Target, a bacterial DUF4177 domain-containing protein: MGANAMQLLEECIERLRKDRLTEAHLRDLGSVIMTDNAKQQHLLYLQTATTAVTSEVIGMLMVKDGAVSDGPFDYADWPYKTVLDAINEGWRVIRFPVQLPVGHTQDTHITCEFILEKWE

Starting nanobody: QVQLVESGGGLVQAGGSLRLSCAASGFTFSSLNMGWYRQAPGKEREFVAAILRIGGSTYYADSVKGRFTISRDNAKNTVYLQMNSLKPEDTAVYYCAVIRYLSIGGEGSVAYWGQGTQVTVSS

Predicted structure:
Amino acid sequence: MGANAMQLLEECIERLRKDRLTEAHLRDLGSVIMTDNAKQQHLLYLQTATTAVTSEVIGMLMVKDGAVSDGPFDYADWPYKTVLDAINEGWRVIRFPVQLPVGHTQDTHITCEFILEKWE
Amino acid sequence: QVQLVESGGGLVQAGGSLRLSCAASGFTFSSLNMGWYRQAPGKEREFVAAILRIGGSTYYADSVKGRFTISRDNAKNTVYLQMNSLKPEDTAVYYCAVIRYLSIGGEGSVAYWGQGTQVTVSS
Repeated sequence: MGANAMQLLEECIERLRKDRLTEAHLRDLGSVIMTDNAKQQHLLYLQTATTAVTSEVIGMLMVKDGAVSDGPFDYADWPYKTVLDAINEGWRVIRFPVQLPVGHTQDTHITCEFILEKWE
Repeated sequence: QVQLVESGGGLVQAGGSLRLSCAASGFTFSSLNMGWYRQAPGKEREFVAAILRIGGSTYYADSVKGRFTISRDNAKNTVYLQMNSLKPEDTAVYYCAVIRYLSIGGEGSVAYWGQGTQVTVSS
């Protein structure tokens, strides 16, 4: 529940205690709750060279508005150069990469993958 | 506009060597993760090799490791696949690709595919 909905809930509780709560107050709270429930989950997949959040991003995928995209052609135009950049822009890491075994000369093309989410 | 043009395919005897080239145009080549994929008749397209834009790190499918080498020449906007010790099972159409996300277990994102070049390895 968002900060705006919590504030309205507190206001509704105060009005209830003073016997001044109205149907309009509850409908306003309901409208804000419905707006919060309308927020969409966005996913950001970032690949990096190391498990550090400061490691430079080498691959990306974004899932937004029901579509998958992989960013602009030029890396210079990519929105995040590190995982930390994404975190500072409001993305929350929901999966940290698993450390690969010593001797990673096998043909695995997954070394470090972060999965982040944002609700907007 | 991005274009990927492969060359260097052909017929070669088992045990031989072949070098594929892919010329890329329409963007800043040094900022691209590049790769090679291949598709044998009746099979799904499979990952062969990739070279990253950062550090030039390389990755190979198990089936080609030790035999194939991917490299890049940023001055020529070209990625190469040196194929040594070729086997009949290496016969396929080889595709150059611009990679946004390297696949694990088949998941991934390729932004552009080349048209492909045929490699045929005879016994």

The site spanned target strands carrying Y45, Q47, I58 to L61, D70 and E113, neighboring loops, and helical Y75. Numbering runs sequentially along each chain, not by an antibody scheme. All structures and outcomes here were computed, not measured at the bench. Substitutions are always in the binder, and the parent sequence means the best design up to that point.

The first variant combined S57Y in CDR2 with Y101F and A111R in CDR3. S57 and A111 had no steady contacts, while Y101 lay against target Y45, Q47 and G59 to L61 and hydrogen-bonded to E113. Its predicted affinity was higher than the starting design's, so it became the parent sequence. F101 kept the packing without the hydrogen bond, Y57 reached target A49, and R111 bonded to the G71 backbone and formed a salt bridge with D70. Recruiting two idle positions may have outweighed the lost bond.

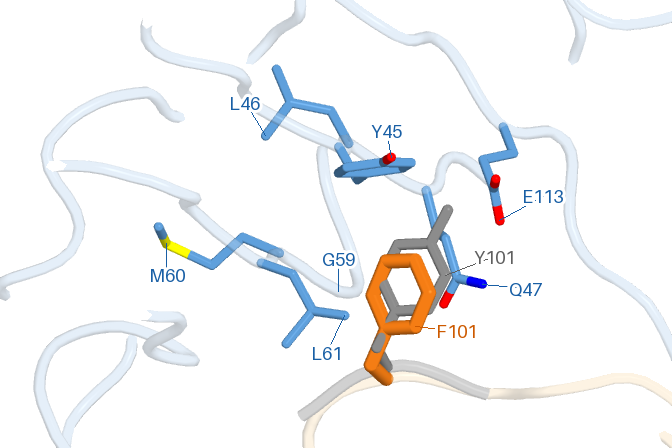
Binder Y101F near target Y45, Q47, L61 and E113, with the old side chain gray, the new one orange and target residues blue. Each close-up shows one of several predicted models, with close polar atoms joined by dashes; a bond that most other predictions lack is treated as absent in the text.

Next came I54M, R100K and Y112W. I54 had touched target E56 and Y112 target F73, while R100 paired with D70 and hydrogen-bonded to the backbone from D70 to F73. Relative to the parent sequence, the set was predicted to disfavor complex formation. No reliable pose emerged, so contacts could not explain the drop.

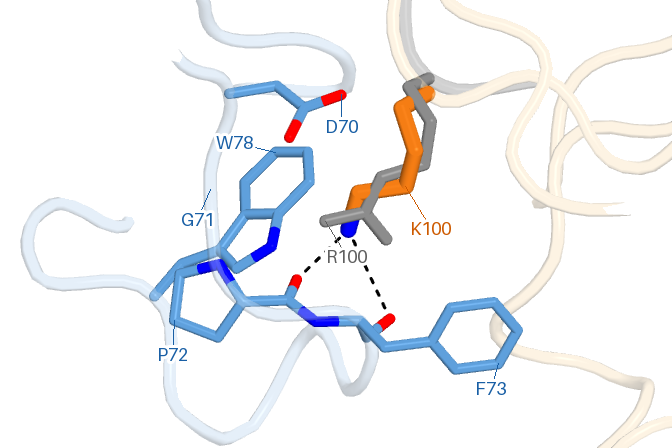
Binder R100K beside target D70 to F73 and W78.

Another variant carried N33R, R100Q, L102I and Y112W. Besides the same contacts at 100 and 112, this involved N33's hydrogen bond to the target I58 backbone and L102's backbone bond to target Q47. The model flagged it as probably far looser than the parent sequence. Its placement was uncertain, but removing the positive charge beside target D70 was one plausible cost.

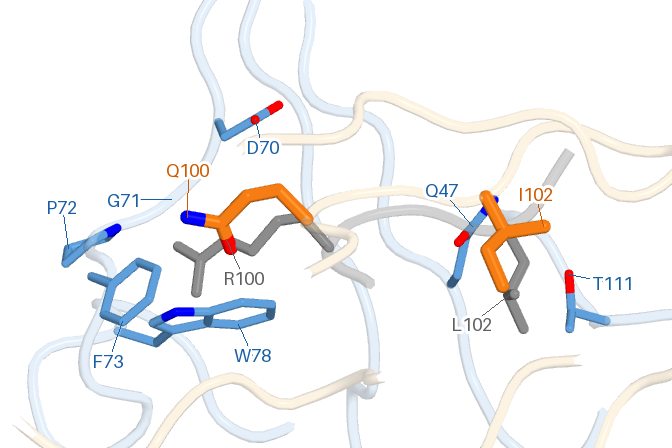
Binder R100Q and L102I with target Q47, D70 to F73 and W78.

N33R was also tried with R100L, L102F and R111N, replacing the partners of target I58 and Q47 and both arginines that paired with D70. With these in place, predicted binding fell sharply. The model again found no dependable pose. Lost charge pairing or crowding at binder position 33 could have been responsible.

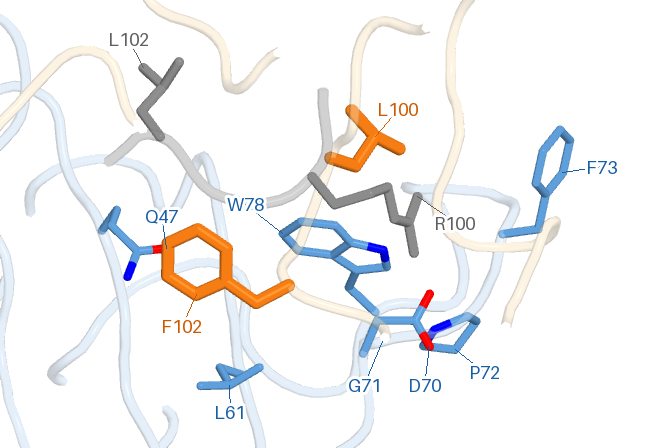
Binder R100L and L102F with target Q47, L61 and D70 to F73.

R100K was then combined with G108I and V110P, all in CDR3. R100 had gripped the target's D70 to F73 stretch, whereas G108 and V110 made no lasting contacts. Computed affinity came out higher than the parent sequence's, and all three were carried forward. In a shifted pose, K100 kept the D70 salt bridge and bonded backbone to backbone with target M60, while I108 packed against target L61. The added hydrophobic contact may have helped, and P110, still without a partner, perhaps stiffened the loop.

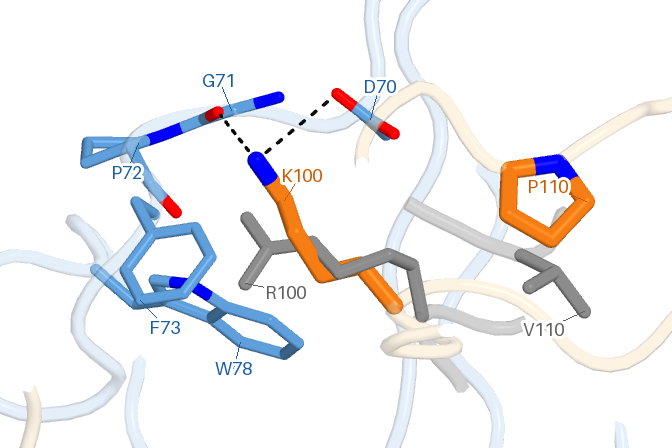
Binder R100K and V110P with target D70 to F73 and W78.

The following variant had L52T, R53K and I108L. L52 had rested on target I58 and I108 on target L61, while R53 paired with E56 and hydrogen-bonded to Y75 and the V57 backbone. The set seemed to leave predicted complex formation about unchanged, and the parent sequence stayed. T52 only grazed I58, L108 still met L61, and K53 lost the hydrogen bonds but kept the salt bridge and touched I58. Preserving the charge was perhaps enough here.

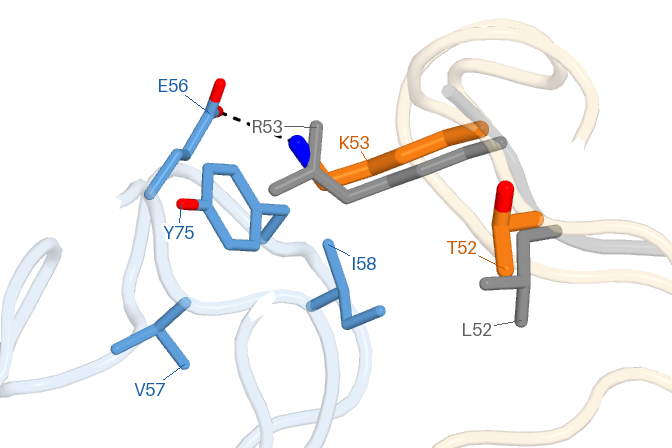
Binder R53K and L52T beside target E56, V57, I58 and Y75.

L32N, L52M, I54M and Y112W followed. L32 and Y112 had leaned on target F73, and L52 and I54 on target I58. This variant was flagged as probably tighter in the model and became the parent sequence. Both methionines covered I58, M54 also reached A49, and W112 stayed on F73, which N32 merely brushed. Flexible chains and a larger ring may have fitted these hydrophobic surfaces better, even as K100 lost its D70 salt bridge. I54M, Y112W and the inherited R100K had fared worse together earlier, so context evidently mattered.

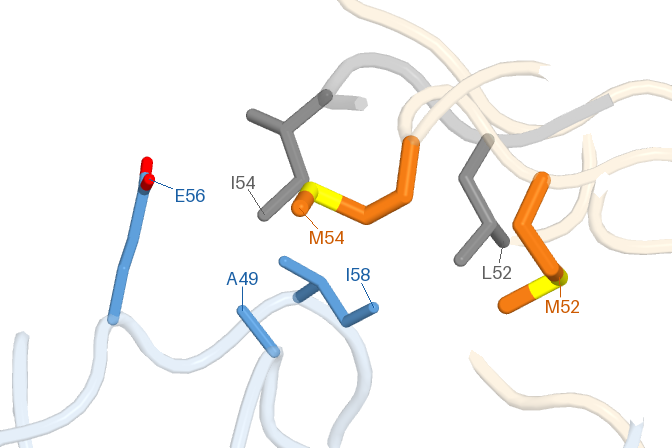
Binder I54M and L52M with target A49, E56 and I58.

Then came S31G, N32D, T58N and F101Y. S31 and N32 had only skimmed target Y75, T58 had no steady partner, and F101 sat against target Y45, Q47, M60 and L61. With these in place, predicted binding rose, and all four were kept. D32 hydrogen-bonded to target Y75, the restored Y101 hydroxyl to E113, and N58's backbone to those of T105 and D107. Binder Y57 also settled against target L100, H104 and T105. The added hydrogen bonds and packing probably contributed, though no substitution was isolated.

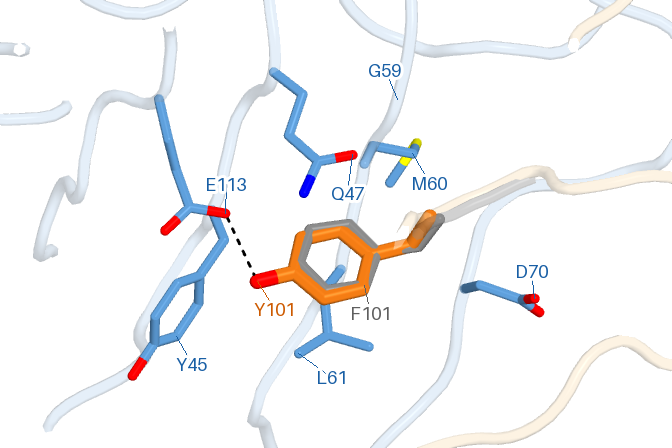
Binder F101Y among target Y45, Q47, M60, L61 and E113.

The next variant made F27L, G31L, Y59R and K100R. F27 had touched target F73, G31 had grazed Y75, Y59 had lain along D107, H109 and I110, and K100 against D70, F73, Y75 and W78. Its modelled affinity was far below the parent sequence's. R59 traded that packing for a hydrogen bond to target T111, binder D32 lost its bond to Y75, and binder Y57 left L100 and H104. R100 kept many of lysine's contacts, so the cause more likely lay elsewhere.

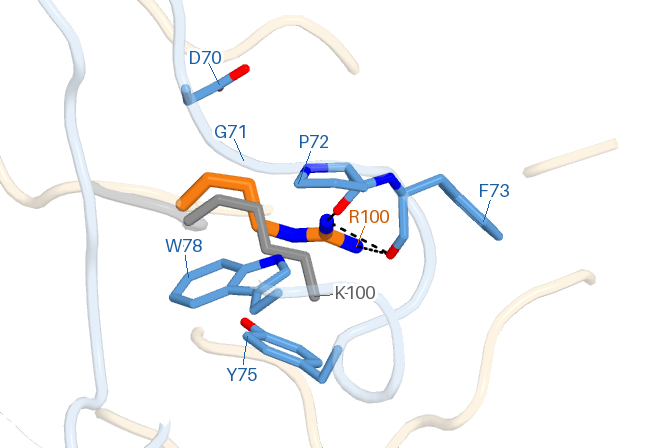
Binder K100R with target D70 to F73, Y75 and W78.

D32N, N33W, Y101W and R111K altered the binder's hydrogen-bond partners for target Y75, I58, E113 and G71, respectively, with R111 also bridging to D70. Relative to the parent sequence, they were predicted to strongly disfavor complex formation. Without a trustworthy pose, crowding by the two tryptophans remained only a guess.

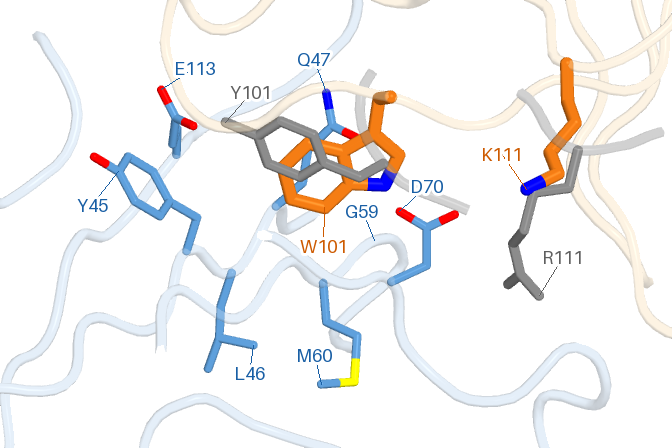
Binder Y101W and R111K with target Y45, Q47, D70 and E113.

G31S, D32W and R53K changed three binder residues around target Y75, which G31 grazed and the other two hydrogen-bonded. R53 also paired with target E56. The prediction flagged this variant as probably much looser. W32 spread over target F73 to Y75 and K53 kept the salt bridge, but both bonds to Y75 vanished, and binder Y57 left L100, H104 and T105. Since R53K had been tolerated in another variant, the changes at 31 and 32 were the likelier culprits.

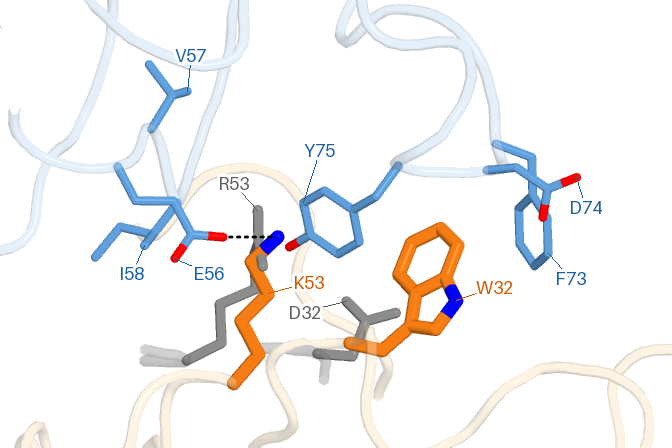
Binder R53K and D32W with target E56 to I58 and F73 to Y75.

G55L, V98S, K100G and L102S were tested together. G55 had brushed target A49, V98 had touched F73, K100 had packed from D70 to W78, and L102 had met Q47 and I110. With these substitutions, computed binding fell steeply. No convincing pose was found, but trimming three CDR3 side chains presumably removed useful packing.

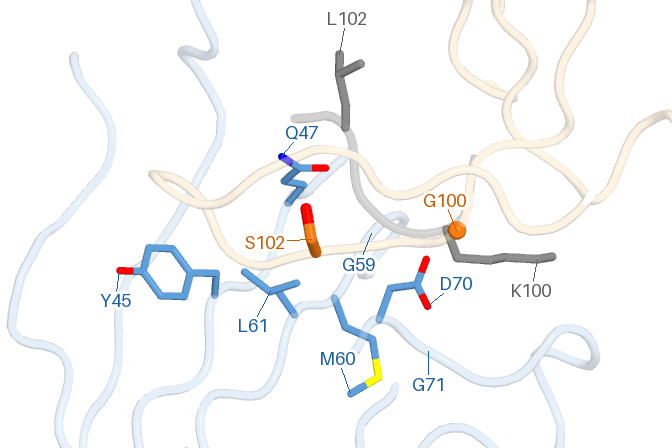
Binder K100G and L102S, laid onto the earlier design's pose, with target Y45, Q47, M60 and D70.

Another set comprised R53I, M54N, N58T and I99Y. R53 had engaged target E56 to I58 and Y75, M54 had covered E56 and I58, N58 had bonded to T105 and D107, and I99 had skimmed Y75. Predicted affinity was much lower than the parent sequence's. The pose moved, I53 and Y99 had no steady contacts, and T58 lost the backbone pairing. N54's new hydrogen bond to target E56 apparently could not replace the salt bridge and packing.

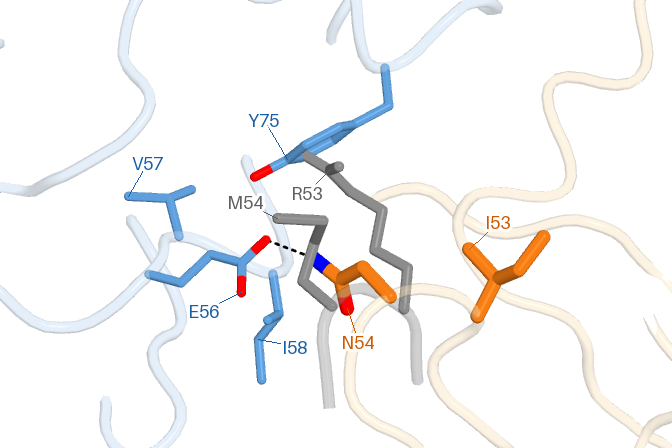
Binder R53I and M54N with target E56 to I58 and Y75, the old binder laid onto the new pose.

R53L, Y59T and W112Y replaced the binder's partner for target E56, its ring along target D107, H109 and I110, and its indole on target F73. The trio was predicted to disfavor complex formation heavily. In a shifted pose, L53 packed without polar bonds, T59 bonded to the target H109 backbone, Y112 stayed on F73, and binder M54 lost E56 and I58. Position 53 again seemed to need a positive charge.

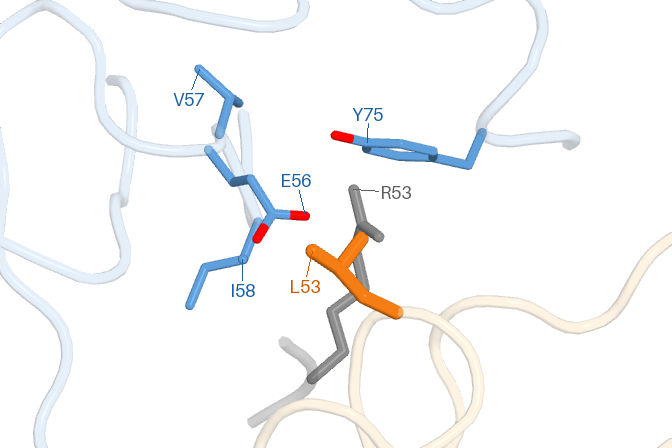
Binder R53L beside target E56, V57, I58 and Y75.

G31D, D32L, N58P and L102Q changed the CDR1 pair near target Y75, the backbone partner of target T105 and D107, and the leucine on target I110. The model flagged the variant as probably far looser. Q102 gained a hydrogen bond to target T111, but L32 packed on F73 instead of bonding to Y75, and P58 lost the backbone pairing. Proline has no backbone NH to donate, which may explain part of the drop.

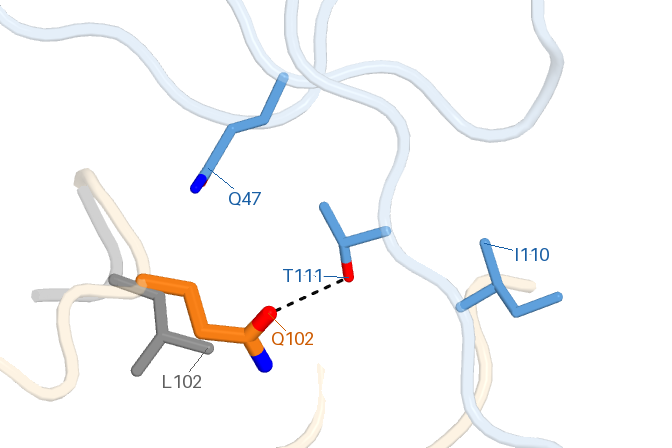
Binder L102Q with target Q47, I110 and T111.

The best design was the variant that introduced S31G, N32D, T58N and F101Y. It was predicted to bind far better than the start, with a confidently modelled interface.

Its sequence: QVQLVESGGGLVQAGGSLRLSCAASGFTFSGDNMGWYRQAPGKEREFVAAIMRMGGYNYYADSVKGRFTISRDNAKNTVYLQMNSLKPEDTAVYYCAVIKYLSIGGEISPRWWGQGTQVTVSS

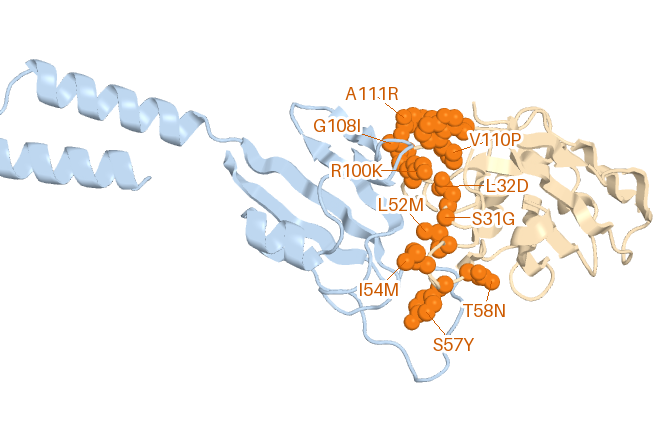
The final complex, with the target pale blue, the binder pale orange and side chains that differ from the start as orange spheres.

Although substitutions always came in groups, the predictions favored a recognizable pattern. In CDR3, that meant long positive side chains at 100 and 111 near target D70, an aromatic at 101, ideally a tyrosine reaching target E113, an aliphatic residue at 108 on target L61, and an aromatic at 112 on target F73. In CDR2, they favored a positive charge at 53 for target E56, hydrophobic residues at 52 and 54 over target I58, and tyrosines at 57 and 59 flanking N58's backbone bonds to target T105 and D107. In CDR1, they favored G31, with D32 bonding to target Y75 and N33 to the target I58 backbone. They argued against neutral residues at binder positions 53 or 100, bulk at 31 to 33, proline at 58, and giving up the ring at 59.